# Tuning a minibinder against single-stranded DNA-binding protein

The target is single-stranded DNA-binding protein, which coats and protects exposed DNA strands. Its site for this 63-residue minibinder spans helices, strands and loops, mixing hydrophobic and polar side chains.

Target sequence: MSFWTTSTGEVVAQEKEFDMGGGKSQPIPEGTRAVSFVEEAKETEYNGERYYNLKWKVATGDYKNRVTFQKVRAFDSNPAKRDKALKMLMAINMNCGGKLHQLETAPTDMDLMTNICNKPMMVEYAVWEMEGRDPGNWIKAVSSAKGAASKPAAQKPVAASPSEPPMDFDDDIPF

Starting binder: SLMSRGEAEEFAEWNRQHQKRVVRAMLKENPGASVEELKRKAATYSAFDSAQDFLDAYRPVTA

Backbone model:
Amino acid sequence: MSFWTTSTGEVVAQEKEFDMGGGKSQPIPEGTRAVSFVEEAKETEYNGERYYNLKWKVATGDYKNRVTFQKVRAFDSNPAKRDKALKMLMAINMNCGGKLHQLETAPTDMDLMTNICNKPMMVEYAVWEMEGRDPGNWIKAVSSAKGAASKPAAQKPVAASPSEPPMDFDDDIPF
Amino acid sequence: SLMSRGEAEEFAEWNRQHQKRVVRAMLKENPGASVEELKRKAATYSAFDSAQDFLDAYRPVTA
């Protein structure tokens, strides 16, 4: 048996071109609403920046199992950025029936795990693009999972949010 | 619908796995804790117990 014999018993073709695969999928289309949940949430510190890192997973529909990370910058030194992060974290908490609002101090990883993980809600996805990078997604809005079916990108955002790029998309994940 | 029955069944299984992760994390923080007590506590963090509960909670609202 030749060294070049594959697991199916075939000898590898002598070709110059090969794609390893595993390149990025196309982003979830702008304005897509899909039932999703936070699979994991942790306080993270990177390059002196402290934030909650939320791993979102799509629960149903055409984009099921798609993962998007959200930085919730609840410790940002810029008050406007911190305020938006707190409002987003509160909205997530309220859609989860969580009790994070009852804490006097910043949620620990255990507080996040028990209050906001594995509890589905409706999520609106947006696309961000930067020159020289593949497009990605960010979490534009969260809301109750009641009252809407999951659909591909053909649905426009309905009065909930404009399709404008985030103000700080060039260096930060949108919040 | 927001979830098919198959999707709701899968999510119910993910929820059971989540409860196990919660118990393991609680034990890591307090190795001497009663596993039975931690299981009861972890169950209170579940929104729903079965696939049907998820289907009921996340139905589309008709106009």
């Amino acid at each position: 048996m030749s060294f070049w014999t594959t697991s199916t018993g075939e000898v590898v073709a002598q070709e110059k071109e090969f794609d390893m695969g595993g390149g990025k999928s196309q982003p979830i289309p702008e304005g897509t609403r899909a039932v999703s949940f936070v699979e994991e949430a942790k306080e993270t510190e990177y390059n002196g920046e402290r934030y909650y890192n939320l791993k979102w997973k799509v629960a149903t529909g055409d984009y099921k199992n798609r993962v998007t990370f959200q930085k919730v910058r609840a410790f940002d030194s810029n008050p406007a950025k911190r305020d938006k992060a707190l409002k987003m974290l509160m909205a997530i908490n309220m859609n989860c029936g969580g009790k994070l609002h009852q804490l006097e101090t910043a949620p620990t990883d255990m507080d996040l795990m028990t209050n906001i993980c594995n509890k589905p809600m409706m999520v609106e996805y947006a696309v961000w693009e930067m020159e020289g990078r593949d497009p990605g997604n960010w979490i534009k809005a969260v809301s109750s999972a009641k009252g809407a079916a999951s659909k591909p990108a053909a649905q426009k955002p309905v009065a909930a949010s404009p399709s404008e790029p985030p103000m700080d998309f060039d260096d930060d994940i949108p919040f | 619908s927001l979830m098919s029955r198959g999707e709701a069944e899968e999510f119910a299984e993910w929820n059971r796995q989540h409860q196990k992760r919660v118990v393991r994390a609680m034990l890591k923080e307090n190795p001497g804790a009663s596993v039975e007590e931690l299981k009861r506590k972890a169950a209170t963090y579940s929104a729903f117990d079965s696939a049907q509960d998820f289907l009921d909670a996340y139905r589309p609202v008709t106009a």

Initially, the binder's first helix runs from target T60 and K64, past F37 and N118, to M113 and M110. Every structure and outcome here is inferred from computational prediction, not measured. Each trial mutates the baseline, the best binder so far.

## Trial 1: E29Q+S46A

Is E29Q+S46A a gain, a loss or neutral for binding?

Result: A predicted loss. Binder E29, in the first helix, only grazes target M110, and loop residue S46 has no lasting contact. The variant cannot be placed reliably, which these sparse contacts do not explain. The starting design stays.

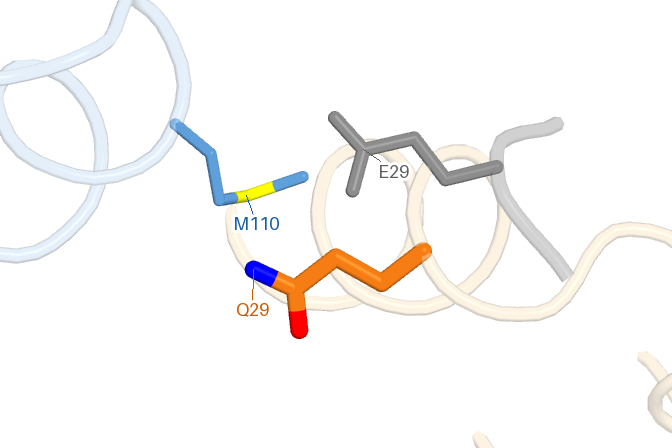
E29Q overlaid on the earlier pose near target M110, with the old side chain gray, the new orange and the target blue. These views use one predicted model apiece and draw its polar contacts as dashes; the description keeps to bonds found in a majority of the models.

## Trial 2: Y45F+A57G

How does Y45F+A57G affect the favourability of binding?

Result: It is predicted to go down. Binder Y45 rests against target T114 and hydrogen-bonds to K119 through its backbone, while binder A57 brushes K146. No dependable pose emerges. Losing the tyrosine hydroxyl or loosening the third helix with glycine could be responsible.

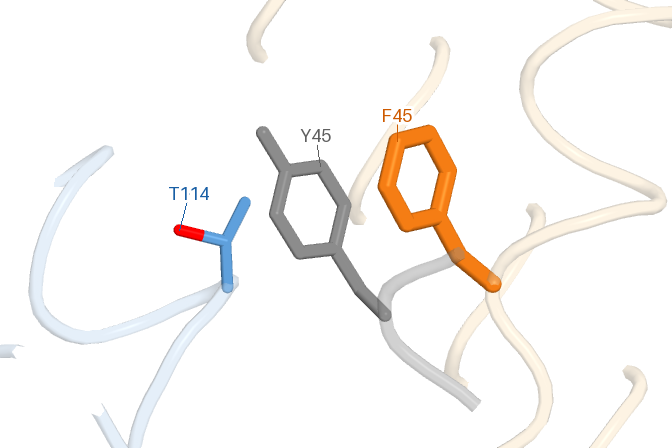
Y45F overlaid on the earlier pose, beside target T114.

## Trial 3: E7D+A25S

How does E7D+A25S compare with the baseline?

Result: It probably underperforms by far. Binder E7 touches target T60 and hydrogen-bonds to the G61 backbone, while binder A25 nestles against M110 and M113. The variant's placement is uncertain. Polar serine may suit those methionines poorly, but neither mutation is tested alone.

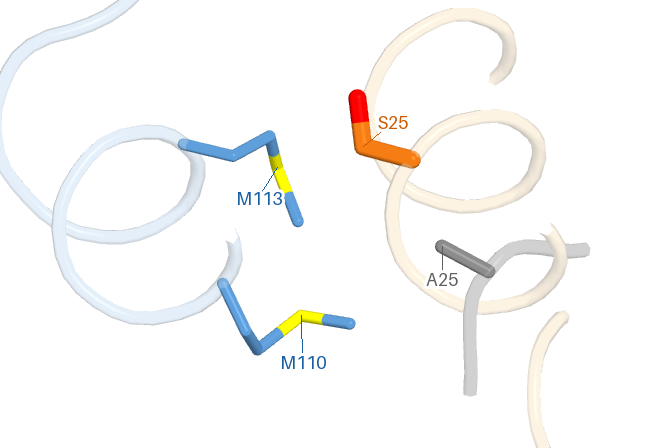
A25S with target M110 and M113.

## Trial 4: F11M+V22Q

Does F11M+V22Q count as a gain, a loss or neutral?

Result: A large predicted loss. In the binder's first helix, F11 lies against target F37, N118 and P120, and V22 meets M113. The new contacts are unresolved, but removing an aromatic ring and making a hydrophobic position polar could each spoil the packing.

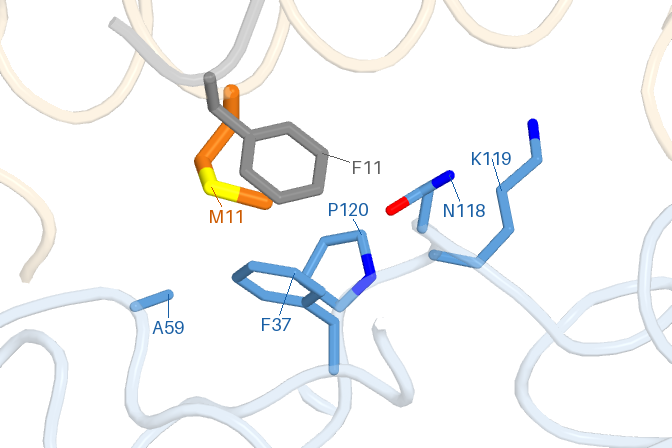
F11M among target F37, N118 and P120.

## Trial 5: W14N+H18F

What does W14N+H18F do to the favourability of binding?

Result: It goes up sharply in the prediction. Binder W14 leans on target F37 and hydrogen-bonds to N118 through its backbone; N14 gives up F37 but still bonds to N118. Binder F18 loses histidine's hydrogen bond to the target M113 backbone, keeps the packing with M113 and N118, and adds C117. Binder L2 leaves target A148.

A nonpolar ring may fit this patch better, though the smaller residue at 14 could also contribute. Both mutations enter the baseline.

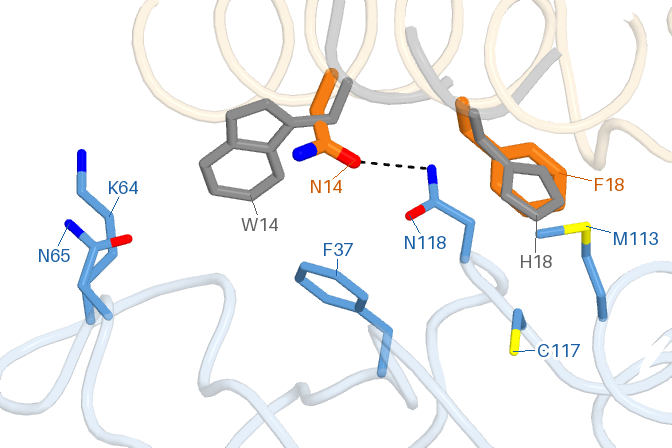
W14N+H18F with target F37, M113, C117 and N118.

## Trial 6: M3A+E7F

How does M3A+E7F fare against the baseline?

Result: It probably does far worse. Binder M3 and E7 both touch target T60, and the variant finds no convincing pose. Alanine offers less packing surface, and the phenylalanine side chain cannot hydrogen-bond to target G61, so either may unsettle this end.

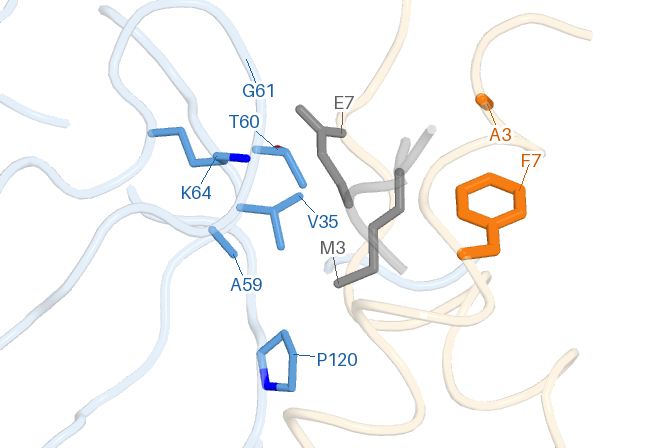
M3A+E7F overlaid on the earlier pose, near target T60, G61 and K64.

## Trial 7: Y58D+R59Q

Is binding gained, lost or unchanged with Y58D+R59Q?

Result: A large loss is predicted. Binder Y58, in the third helix, covers target P120, A145 and K146 and hydrogen-bonds to the P120 backbone; binder R59 has no stable partner. The variant's pose is unclear. Replacing the broad ring with a short acid seems the likelier cause, though this is not isolated.

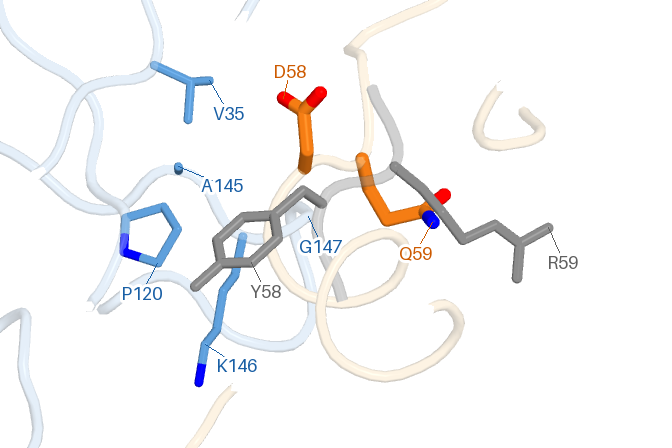
Y58D+R59Q overlaid on the earlier pose, near target P120, A145 and K146.

## Trial 8: E7K+E10P

How does the favourability of binding respond to E7K+E10P?

Result: It is computed to fall steeply. Binder E7 engages target T60 and G61, and binder E10 forms a salt bridge with K64. No reliable pose remains. The new lysine may repel target K64, while proline removes an acid and may kink the first helix.

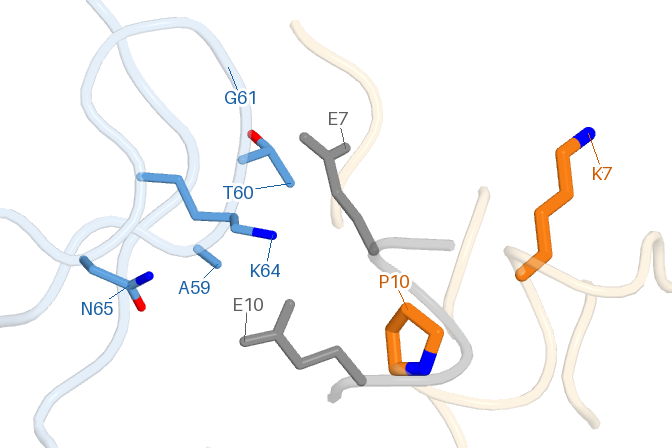
E7K+E10P overlaid on the earlier pose, near target T60, G61 and K64.

## Trial 9: E29Q+S46A

How does E29Q+S46A compare with a baseline that now carries W14N+H18F?

Result: It probably outperforms it. Binder Q29 sits against target M110, as E29 does in this baseline, and binder A46, like S46, has no persistent contact. The contacts leave the gain unexplained, but the contrast with trial 1 shows that the surrounding sequence matters. Both mutations are kept.

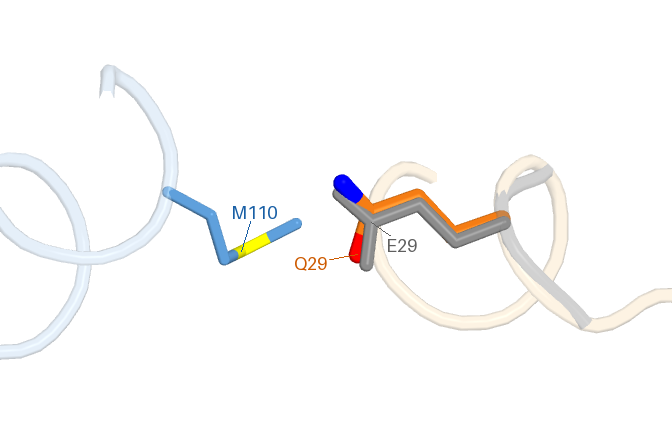
E29Q beside target M110.

## Trial 10: M3V+Q17R

Is M3V+Q17R a gain, a loss or neutral?

Result: A predicted loss. Binder M3 reaches from its loop to target T60 and P120, whereas the shorter V3 reaches only T60. Neither Q17 nor R17 holds a contact, and binder M26 leaves target M110. New hydrogen bonds join binder E10, N15 and R21 to target N65, N118 and the E39 backbone, respectively, but apparently do not offset the lost packing.

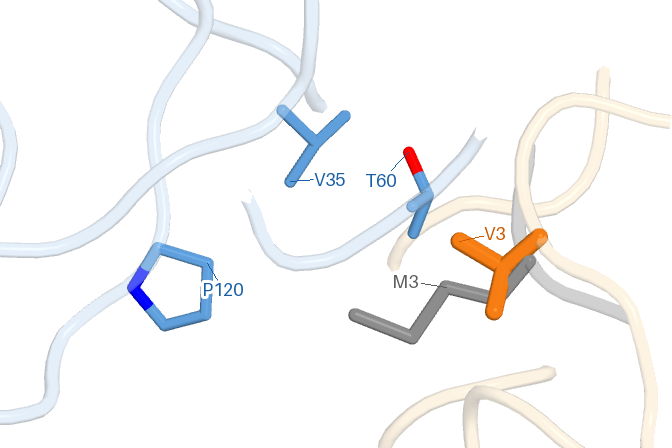
M3V with target V35, T60 and P120.

## Trial 11: E10Q+R21L

How is the favourability of binding affected by E10Q+R21L?

Result: It is expected to drop greatly. Neutral glutamine cannot keep binder E10's salt bridge to target K64, while binder R21 only skims E39, M113 and N118. The variant has no trustworthy placement. The missing charge pair is a plausible cause, although leucine may contribute.

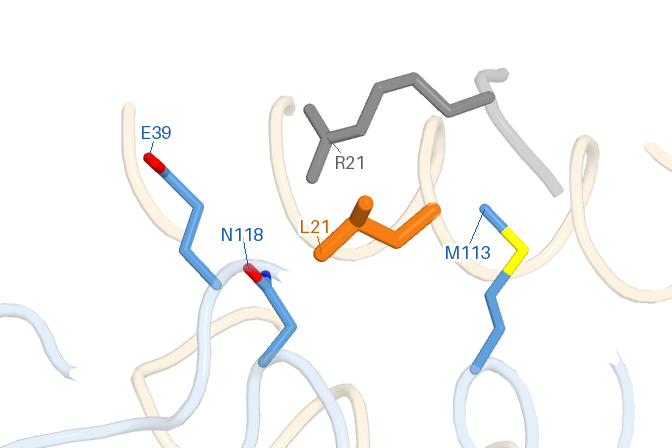
R21L overlaid on the earlier pose, near target E39, M113 and N118.

## Trial 12: N14F+F18Q

How does N14F+F18Q measure up to the baseline?

Result: It probably falls far short. Binder N14 hydrogen-bonds to target N118, and binder F18 presses against M113, C117 and N118. Exchanging their polar and aromatic characters leaves the pose unresolved, suggesting that the ring's location along the helix matters.

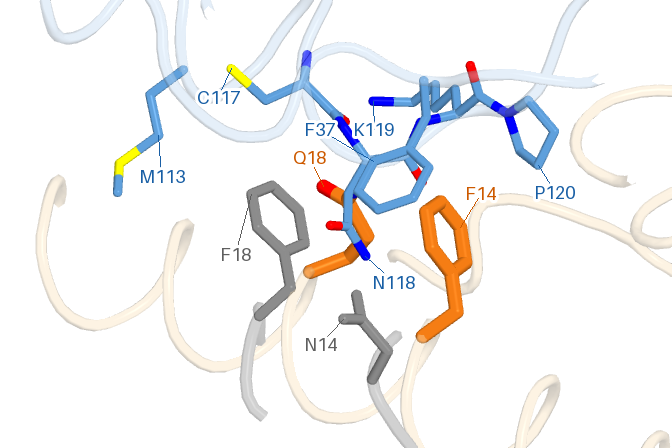
N14F+F18Q overlaid on the earlier pose, near target F37, M113, C117 and N118.

## Trial 13: M3Q+F11Y

Which describes M3Q+F11Y: gain, loss or neutral?

Result: A large predicted loss. Binder M3 meets target T60 and P120, and binder F11 meets F37, N118 and P120. The variant cannot be positioned with confidence. Both mutations bring polar groups to packing positions, where shedding water may be costly.

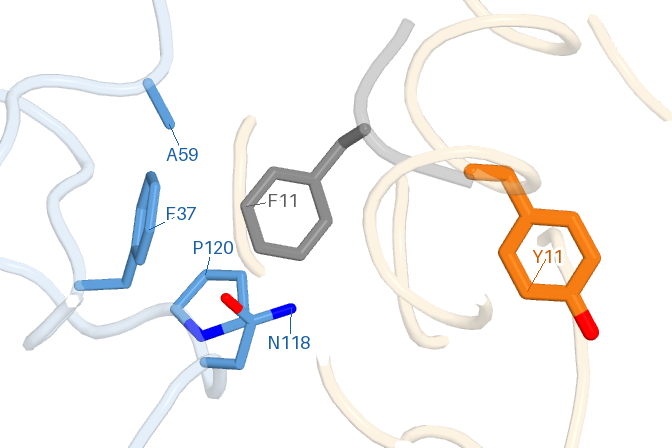
F11Y overlaid on the earlier pose, among target F37, N118 and P120.

## Trial 14: F18M+A47S

What happens to the favourability of binding with F18M+A47S?

Result: It is predicted to decline sharply. Binder M18 retains target M113, C117 and N118, while binder S47 still grazes K119 but no longer N118. Elsewhere, binder M3, E7 and V22 lose target T60, G61 and M113, respectively. Binder E7 gains a salt bridge to K64, and binder F11 adds A59 packing and a backbone hydrogen bond to N118. A flexible chain may seat the helix less well than a rigid ring, despite having the same neighbours.

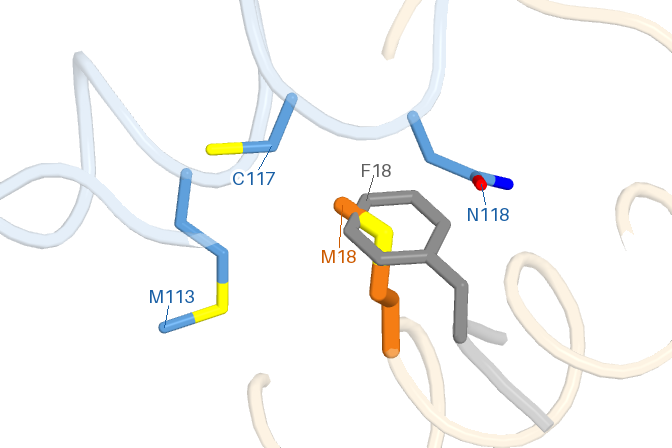
F18M with target M113, C117 and N118.

## Trial 15: N14F+D56N

How does N14F+D56N perform relative to the baseline?

Result: It probably underperforms by a wide margin. Phenylalanine removes the binder's N14 amide beside target N118, and binder D56, in the third helix, has no regular target partner. No clear pose results. Bulk at 14 may be unwelcome, consistent with trials 5 and 12, though each includes a second mutation.

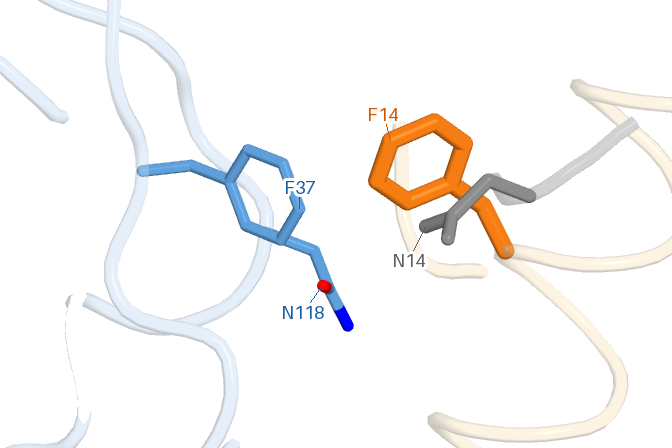
N14F with target F37 and N118.

## Trial 16: E7D+P60E

Is E7D+P60E a gain, a loss or neutral for binding?

Result: A large predicted gain. Binder D7 keeps the packing with target T60, trades the G61 hydrogen bond for one to T60, and lies against K64 in a salt bridge. Binder P60 brushes target A149, whereas E60 has no consistent contact.

The pose shifts: binder N15 replaces N14 as target N118's partner, and the binder's A46 backbone hydrogen-bonds to T114 and N115. Binder A25 and M26 lose M113 and M110, respectively. Since E7D also appears in trial 3's loss, its partner mutation or the background evidently matters. Both mutations are kept.

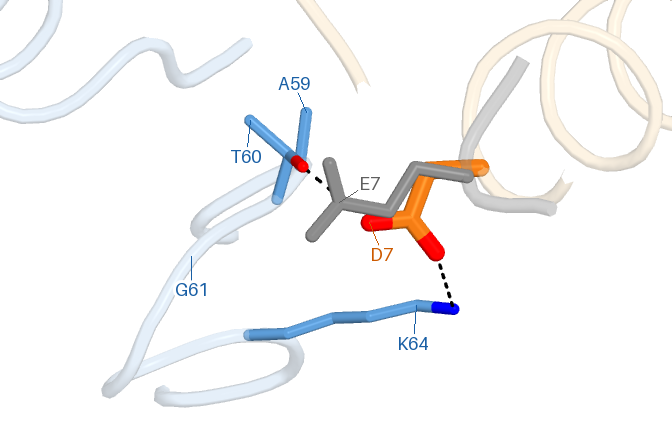
E7D with target T60, G61 and K64.

## What does this target want from a binder?

The best design overall carries E7D+W14N+H18F+E29Q+S46A+P60E and is predicted to bind far better than the start, with a confidently modelled interface.

Final binder: SLMSRGDAEEFAENNRQFQKRVVRAMLKQNPGASVEELKRKAATYAAFDSAQDFLDAYREVTA

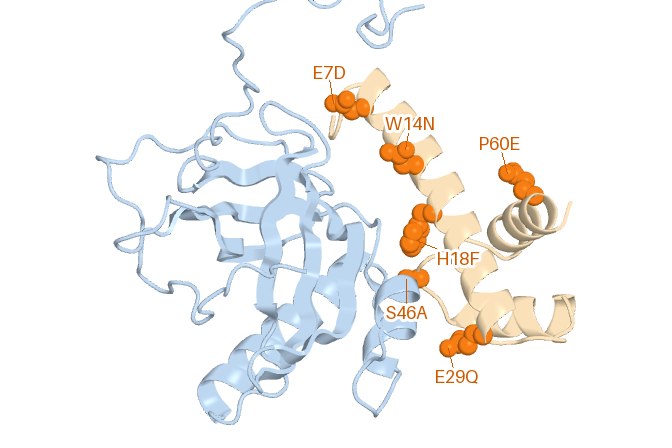
The final complex, with the target pale blue, the binder pale orange and mutated side chains as orange spheres.

The predictions favour a first helix with phenylalanine at 11, against target F37 and P120, and at 18, against M113 and C117. Small hydrophobic residues at binder 22 and 25 suit target M113 and M110. Around this core, they favour acids at binder 7 and 10 facing target K64, and asparagines at 14 and 15 near N118. Binder M3 and Y58 appear worth retaining, as does the loop from Y45 to D49, which meets target T114, N115 and K119 through packing, backbone hydrogen bonds and a salt bridge.

The predictions disfavour losing either core phenylalanine, bulk at 14, polar residues at 3, 22 or 25, and removing the acids near target K64. Because all mutations come in pairs, these preferences remain inferences.